Interviewer: What chemical problem does this site pose?

Designer: The target, the Tfp pilus assembly protein PilF from Povalibacter, presents a largely helical surface where greasy side chains lie among charged and polar ones. A binder has to cover the former while leaving the latter with partners or access to water.

Interviewer: The target sequence is: MLLLSALALLASCSSSPNRERVQLMQLARQADLNYQSGKFDVARQQYERLVAANPRFVPGHLRLGALAYRKGDVSSARERFEIATRLDPRNEQAKYNLAMLHLNEASRLLNDYAKLTAKATHRQDVLVLLSHLKEFGEK

The starting design, a 78-residue minibinder, is: SFFLWAMDDDDDDDVDAIFDIFVEFLEYKENSPNVSDATRRRIARQRRAASSSSSSSSSRRSFLEANEDFFESLLASN

Predicted starting complex, target first:
């Protein structure tokens, strides 16, 4: 009697596909709220659970990429944005995020170039370009 | 869509739960500073449509099917 009841409880704890869908929707909503509220560690764990449940969940890869970038983990961020672009080649946010990542990396190199010497060959053009990039990022 | 695909096999309690989650999420996003004005106007329209659809599970199914991809599109915008 008790053993059968325990097995039935374990079986009923196995989610039906529809109950799992409801739980994943709740989790995604909670993850968005936590992300927008600045609770990044909690949001990261929630997005990891979401992409583990479905590796094709593009919003999860975008958010995990953004979270990695905030921590300075550029390689993980790039990997996530590339996954998002492969899963949905028409995703404007994925393309924008990946482009901005590359632009920021190039900007670091250009800034280093401008610091080498006051007489560097391209220094003035590079400074003008960097000022335009800064102005773009402030919009 | 990851969450909102064909609803004809779901029972009415599951449809009602999904509908409630979606409507609450729409309210949250409508009040978020991180959505564009165009997106906010679309959210407002869909909230009014949801109010008109709340009378039966059949109406809720139709509403969810019409918004199949909208929930997901809001999750990583901005």
């Amino acid at each position: 009697m008790l053993l059968l009841s325990a097995l039935a409880l374990l079986a009923s704890c196995s989610s039906s596909p529809n109950r799992e869908r409801v739980q994943l929707m709740q989790l995604a909503r909670q993850a968005d709220l936590n992300y927008q509220s600045g609770k990044f560690d909690v949001a990261r764990q929630q997005y990891e659970r979401l992409v583990a449940a479905n590796p094709r969940f593009v919003p999860g890869h975008l958010r995990l990429g953004a979270l990695a970038y905030r921590k300075g983990d550029v390689s993980s961020a790039r990997e996530r944005f590339e996954i998002a672009t492969r899963l949905d080649p028409r995703n404007e946010q994925a393309k924008y995020n990946l482009a901005m990542l590359h632009l920021n990396e190039a900007s670091r190199l250009l800034n280093d170039y401008a610091k080498l010497t006051a007489k560097a060959t391209h220094r003035q053009d590079v400074l003008v370009l960097l000022s335009h990039l800064k102005e773009f990022g402030e919009k | 869509s990851f969450f909102l695909w064909a609803m004809d096999d779901d029972d009415d309690d599951d449809v009602d739960a999904i509908f409630d989650i979606f409507v609450e999420f729409l309210e949250y996003k409508e009040n978020s500073p991180n959505v564009s004005d165009a997106t906010r106007r679309r959210i407002a329209r869909q909230r009014r449509a949801a109010s008109s659809s709340s009378s039966s599970s059949s109406s809720r199914r139709s509403f969810l099917e019409a918004n199949e991809d909208f929930f997901e599109s809001l999750l990583a915008s901005n």

How are edits to this binder judged?

Designer: Structures and outcomes alike are computed rather than measured, with each effect drawn from comparing predicted interfaces. Every mutant is made from the best design so far and judged against it.

Interviewer: Take D9Y+K29R. The binder's loop residue Asp9 grazes target Asn18, and Lys29, in its second helix, forms a salt bridge with target Asp32. What's the predicted effect on binding?

Designer: Strongly negative, so the starting design stays. The mutant has no reliable placement on the target. Arginine keeps the positive charge but may fit the bridge poorly, or the bulky tyrosine may disturb the loop.

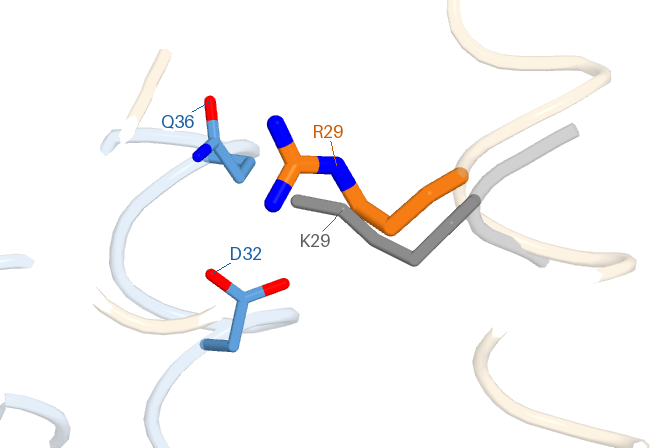
Binder edit K29R near target Asp32 and Gln36, with the old side chain gray, the new one orange and target residues blue. Only one of the repeated predictions is pictured each time, with dashes for its possible hydrogen bonds; the text goes by what most predictions agree on, which may be fewer bonds.

Interviewer: In the binder's fourth helix, Glu72 rests against target Pro59, and Ala76 against target Pro59 and Leu62. Should E72K+A76L go into the affinity-maturation round?

Designer: No, it seems to undermine predicted binding severely, and no trustworthy complex emerges. Leucine may be too large for the space alanine fills, though the charge reversal could also be responsible.

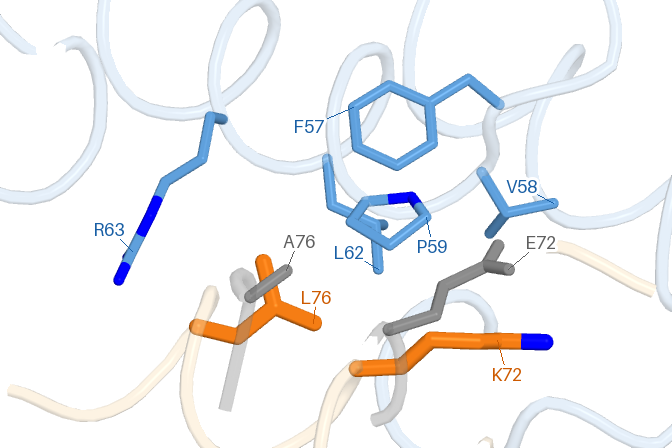
Binder edits E72K+A76L with target Phe57, Pro59, Leu62 and Arg63.

Interviewer: Tyr28, in the binder's second helix, hydrogen-bonds to target Asp32 and lies against it and Leu33. Tighter or looser after Y28D?

Designer: Neither, really, in the prediction, and the edit isn't kept. Binder Asp28 still touches target Leu33 and forms a salt bridge with target Arg29. That may offset the lost tyrosine bond and losses elsewhere, including binder Glu72's contact with target Pro59.

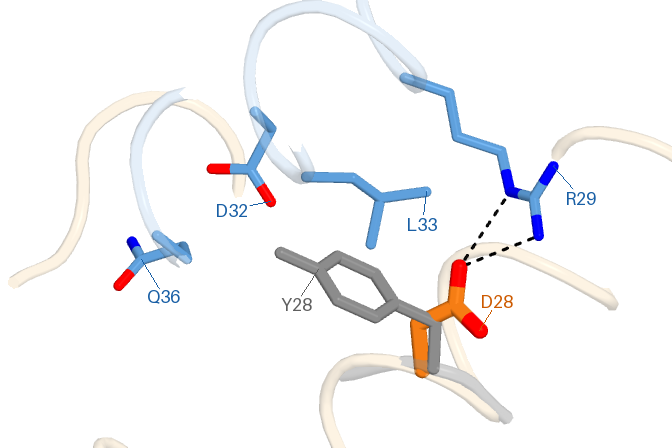
Binder edit Y28D among target Arg29, Asp32, Leu33 and Gln36.

Interviewer: The binder's terminal Asn78 only brushes target Gln36, Arg63 and Gln93. Say whether N78F hurts or helps.

Designer: It hurts predicted binding badly and is dropped. The binder's position becomes uncertain, which such faint original contacts don't explain. Possibly an aromatic ring is hard to accommodate in these polar surroundings.

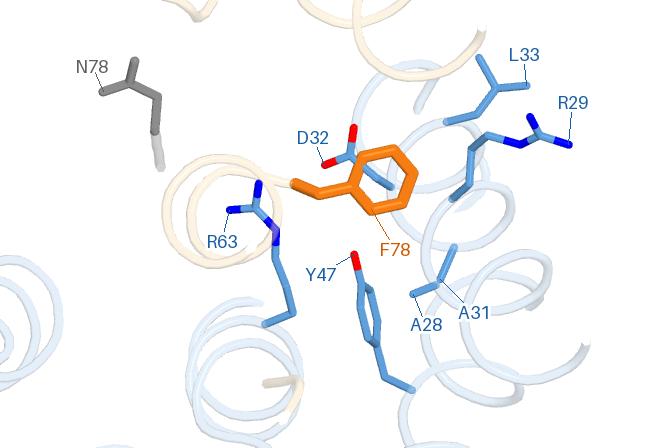
Binder edit N78F overlaid on the earlier pose, near target Asp32, Tyr47 and Arg63.

Interviewer: D9N+E24L alters binder Asp9, at the edge of target Asn18, and second-helix Glu24, which pairs with target Arg29. Would you call the result a stronger or weaker binder?

Designer: Much weaker, as modelled, with no dependable bound arrangement, so it is set aside. Leucine cannot replace the salt bridge, a plausible cause, although the loop loses a charge at the same time.

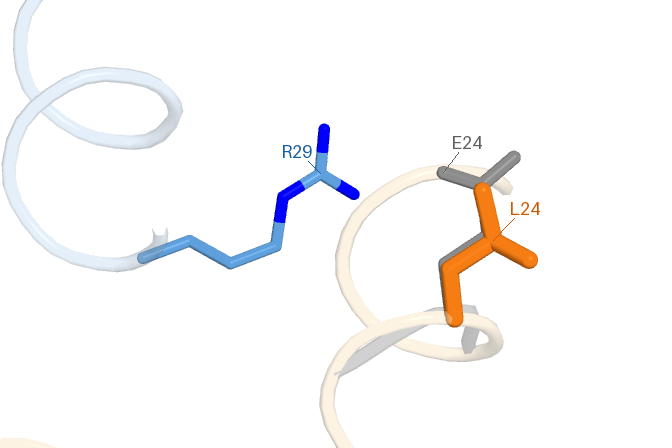
Binder edit E24L overlaid on the earlier pose beside target Arg29.

Interviewer: Phe3, in the binder's first helix, nestles against target Leu24, Met25, Ala28 and Phe57, while binder Tyr28 bonds to target Asp32. Does F3N+Y28H compromise recognition?

Designer: Yes, predicted recognition is heavily compromised, and neither edit stays. No convincing complex forms. Since position 28 tolerates aspartate, I suspect the small, polar asparagine facing a hydrophobic patch, but histidine isn't cleared.

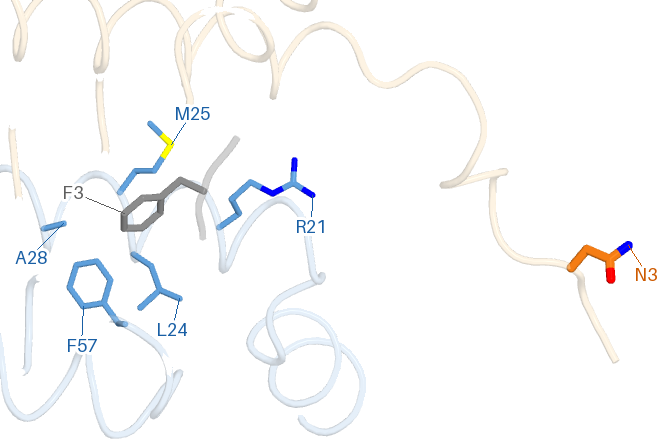
Binder edit F3N overlaid on the earlier pose, facing target Leu24, Met25, Ala28 and Phe57.

Interviewer: The binder's second-helix Ile21 lies across target Met25, Gln26 and Arg29, with a backbone hydrogen bond to that arginine. Binder Glu72 meets target Pro59. What's the effect of I21L+E72D?

Designer: Very negative in the prediction, so both are discarded. The binder finds no definite seat. These edits look conservative, but moving a branch point or shortening a side chain could spoil a close fit.

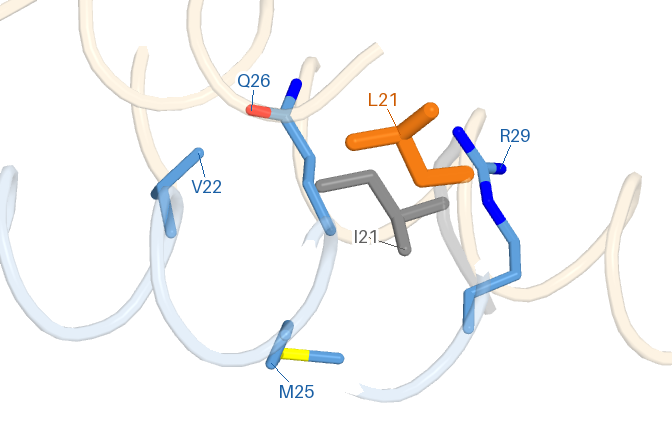
Binder edit I21L overlaid on the earlier pose, with target Val22, Met25, Gln26 and Arg29.

Interviewer: In the binder's second helix, Asp20 hardly reaches target Arg29, and Lys29 pairs with target Asp32. Should D20G+K29I go forward for maturation?

Designer: No, expected binding falls sharply, and the new contacts can't be read reliably. Isoleucine removes the salt bridge, while glycine tends to loosen helices. Either could account for it.

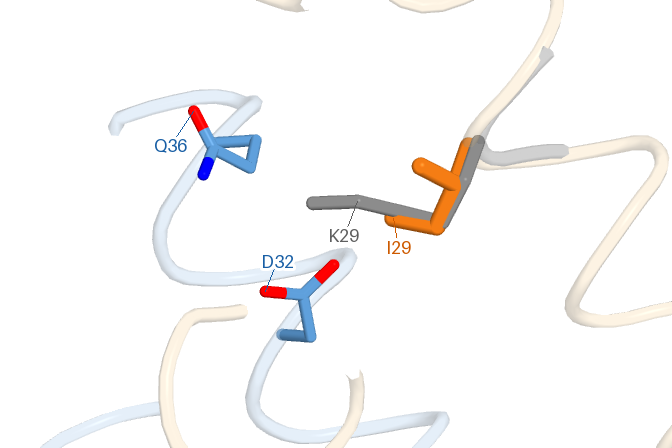
Binder edit K29I overlaid on the earlier pose, near target Asp32 and Gln36.

Interviewer: I21D changes only the binder isoleucine that covers target Met25, Gln26 and Arg29. Tighter or looser?

Designer: Far looser, by prediction, so isoleucine stays. There is no credible docking, even with an arginine nearby to pair with. Aspartate probably gives up hydrophobic contact and puts a charge where shedding water is costly.

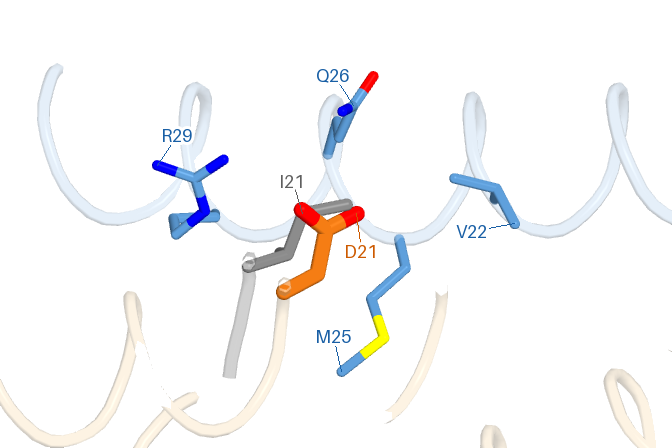
Binder edit I21D against target Val22, Met25, Gln26 and Arg29.

Interviewer: Binder Glu24 bridges to target Arg29, and binder Asn78 skims target Gln36, Arg63 and Gln93. Does E24Y+N78H hurt or help?

Designer: It hurts modelled binding greatly and isn't retained. The complex is left unresolved. Again the salt bridge goes, and again a ring arrives at the terminus, so there are two suspects.

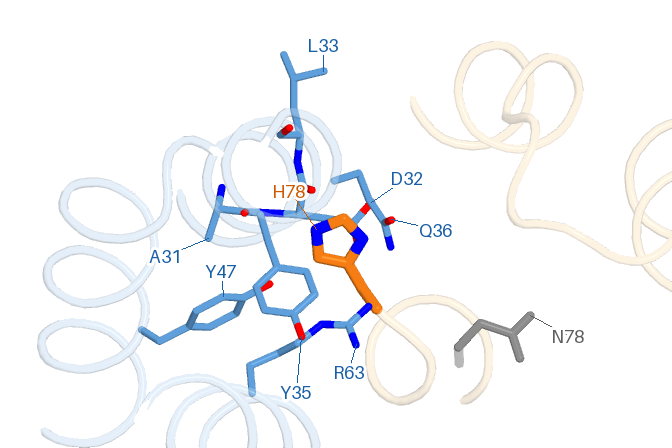
Binder edit N78H overlaid on the earlier pose, near target Asp32, Gln36, Tyr47 and Arg63.

Interviewer: Asp14, early in the binder's second helix, sits against target Asn18. Would D14S make a stronger or weaker binder?

Designer: Stronger, in the prediction, and this becomes the best design so far. Binder Ser14 touches the same asparagine, so the contacts don't explain the gain. Removing a charge beside the binder's run of aspartates may ease repulsion within the binder.

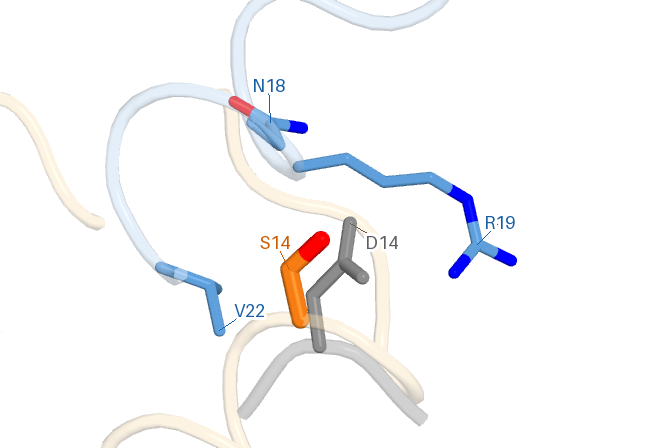
Binder edit D14S beside target Asn18, Arg19 and Val22.

Interviewer: With D14S carried forward, consider L75A+A76L in the fourth helix. Binder Leu75 contacts target Ala28, Phe57 and Pro59 and has a backbone hydrogen bond to target Arg63. Binder Ala76 meets target Pro59 and Leu62. Is recognition compromised?

Designer: Yes, severely, as computed, and the pair is rejected. No clear binding mode remains. Swapping large and small side chains preserves composition but may leave a hollow at one position and crowding at the next.

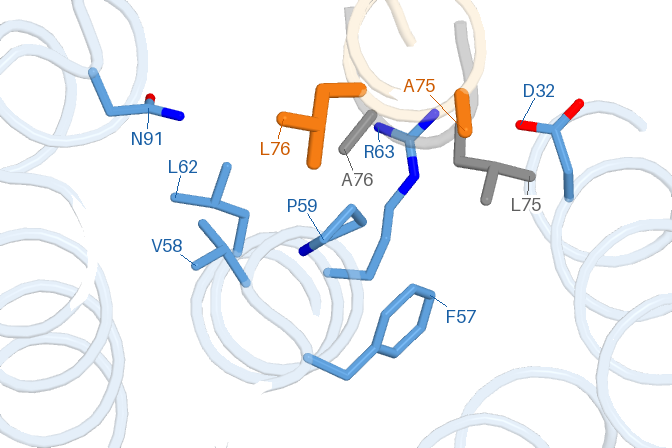
Binder edits L75A+A76L overlaid on the earlier pose, with target Phe57, Pro59, Leu62 and Arg63.

Interviewer: The binder's second-helix Phe25 leans on target Arg29 and Asp32, and its Ala76 on target Pro59 and Leu62. What's the effect of F25S+A76S?

Designer: Strongly negative for predicted binding, so neither is adopted. The binder can't be placed with confidence. Both serines put a hydroxyl where a nonpolar group sat, and losing the broad ring may be especially costly, though that isn't isolated.

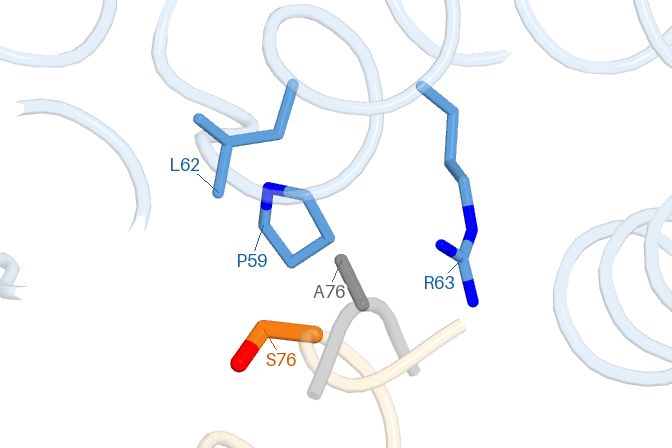
Binder edit A76S overlaid on the earlier pose, near target Pro59, Leu62 and Arg63.

Interviewer: Binder Phe3 covers the hydrophobic patch around target Met25 and now has a backbone hydrogen bond to target Arg21. The binder's loop residue Asp10 hydrogen-bonds to target Asn18 and forms a salt bridge with that arginine. Should F3L+D10L go into maturation?

Designer: No, it seems to undermine computed binding greatly, leaving no settled pose. Leucine may cover the patch less well than phenylalanine, but this mutant can't separate that from the change in the loop.

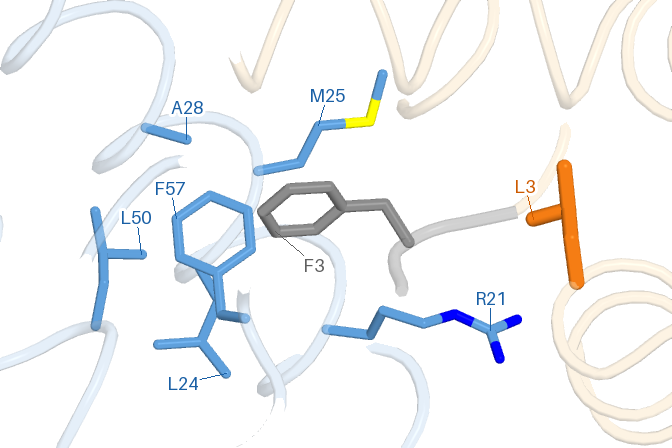
Binder edit F3L overlaid on the earlier pose, among target Arg21, Leu24, Met25 and Phe57.

Interviewer: Phe22, in the binder's second helix, makes only glancing contact with target Met25. Tighter or looser after F22M?

Designer: Looser, as predicted, so phenylalanine remains. Binder Met22 does settle against target Met25, and binder Ala76 gains a backbone hydrogen bond to target Arg63. But binder Phe3 loses target Leu24, Ala28 and its bond to Arg21. The ring at position 22 may help position the first helix.

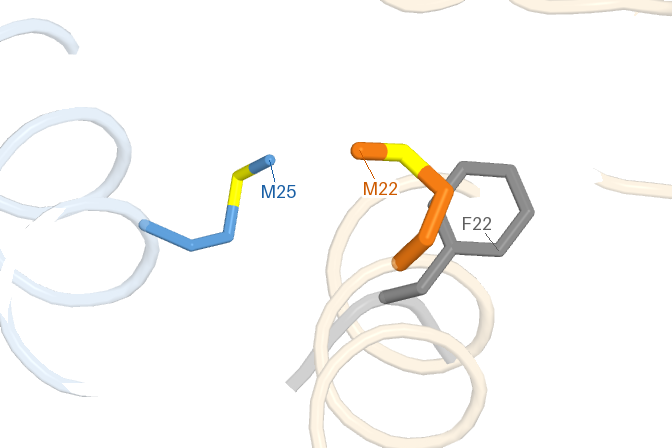
Binder edit F22M beside target Met25.

Interviewer: Ala6, in the binder's first helix, just reaches target Arg21. Say whether A6L hurts or helps.

Designer: It hurts predicted binding a great deal, and the best design so far is unchanged. Binder Leu6 contacts target Arg21 and Met25, while binder Asp11 and Ser77 gain hydrogen bonds to target Asn18 and Arg63, respectively. Yet Phe3 of the binder suffers the same losses as with F22M. The added bulk may displace the helix at a cost the new contacts don't repay.

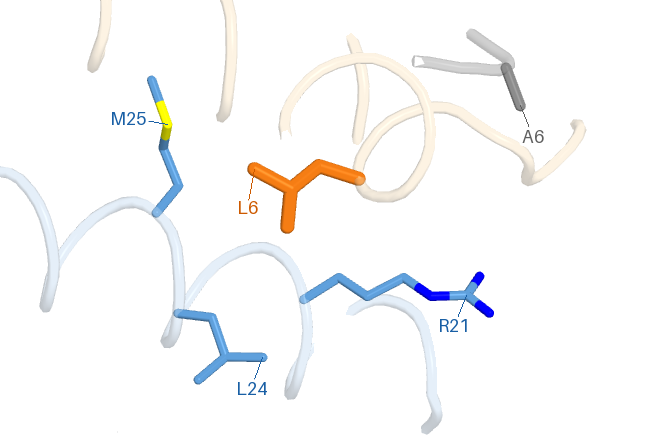
Binder edit A6L near target Arg21, Leu24 and Met25, with the old binder overlaid on the new pose.

Interviewer: Binder Ser14 touches target Asn18, and the binder's fourth-helix Phe71 lies against target Met25. Would S14Y+F71I give a stronger or weaker binder?

Designer: Far weaker, as modelled, so both edits are dropped. Where the binder sits is no longer clear. Tyrosine may crowd the spot that serine occupies, or isoleucine may fail to fill the space the ring leaves.

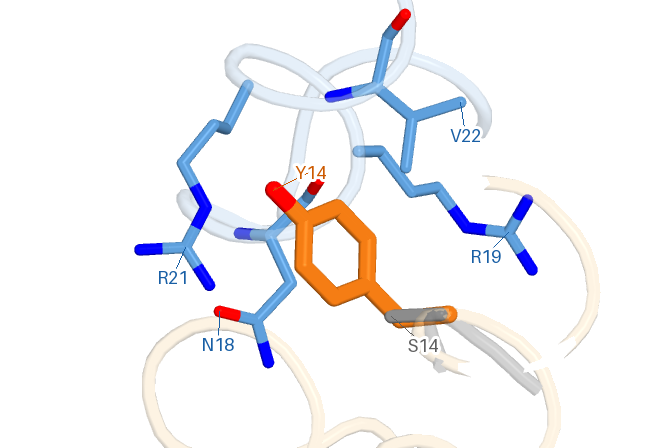
Binder edit S14Y overlaid on the earlier pose, near target Asn18, Arg19, Arg21 and Val22.

Interviewer: A6L+D10L replaces both binder Ala6, at the fringe of target Arg21, and binder Asp10, bonded to target Asn18 and Arg21. Does it compromise recognition?

Designer: No, predicted recognition improves greatly, and both edits are kept. Binder Leu6 lies against target Arg21 and Met25, with a backbone hydrogen bond to the arginine. Binder Leu10 gives up the polar bonds but rests on target Asn18 and Arg21. Binder Trp5 now reaches target Leu24, Ala53 and Asn54, while the binder's Phe2 and Phe3 lose some contacts.

Adding D10L thus reverses the outcome of A6L, although D10L is never seen alone. My inference is that releasing the salt bridge lets the first helix resettle, with the leucines along the arginine's hydrocarbon stem and the tryptophan against the target.

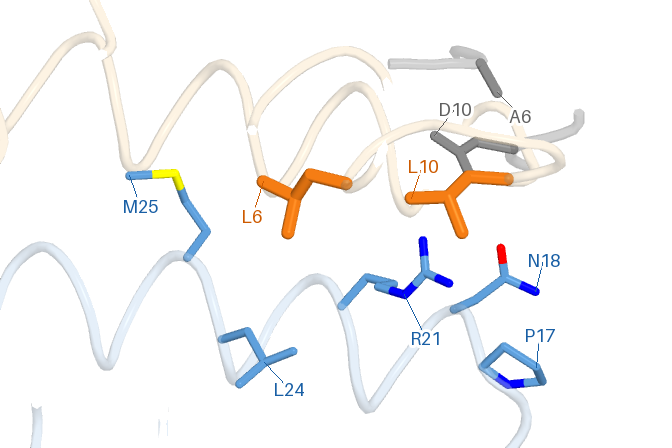
Binder edits A6L+D10L with target Pro17, Asn18, Arg21, Leu24 and Met25.

Interviewer: Which design is best overall?

Designer: The one carrying A6L+D10L+S14's origin, D14S, which is predicted to bind far better than the starting design and has a confidently modelled interface. Its sequence is: SFFLWLMDDLDDDSVDAIFDIFVEFLEYKENSPNVSDATRRRIARQRRAASSSSSSSSSRRSFLEANEDFFESLLASN

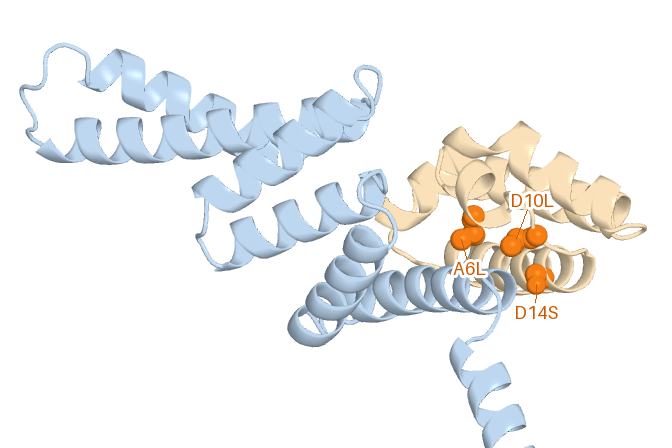
The whole final complex, with the target pale blue, the binder pale orange and the side chains changed by A6L+D10L+D14S as orange spheres.

Interviewer: What does this target want from a binder?

Designer: The predictions favor hydrophobic cover around target Met25, supplied by binder Phe3, Leu6, Ile18, Ile21 and Phe22. Near target Asn18 and Arg21, they favor leucines at binder positions 6 and 10 together, with a small serine at 14. The best design also keeps two salt bridges, binder Glu24 to target Arg29 and binder Lys29 to target Asp32, with the ring of binder Phe25 alongside. Target Pro59 is met by the binder's large Leu75 and small Ala76.

The clearest things to avoid in the binder are aspartate at 21, methionine at 22, phenylalanine at 78 and leucine at 6 while Asp10 remains. Shrinking positions 3, 25 or 75, enlarging 76 and altering either retained salt bridge also look unfavorable, though those predictions come only from paired edits.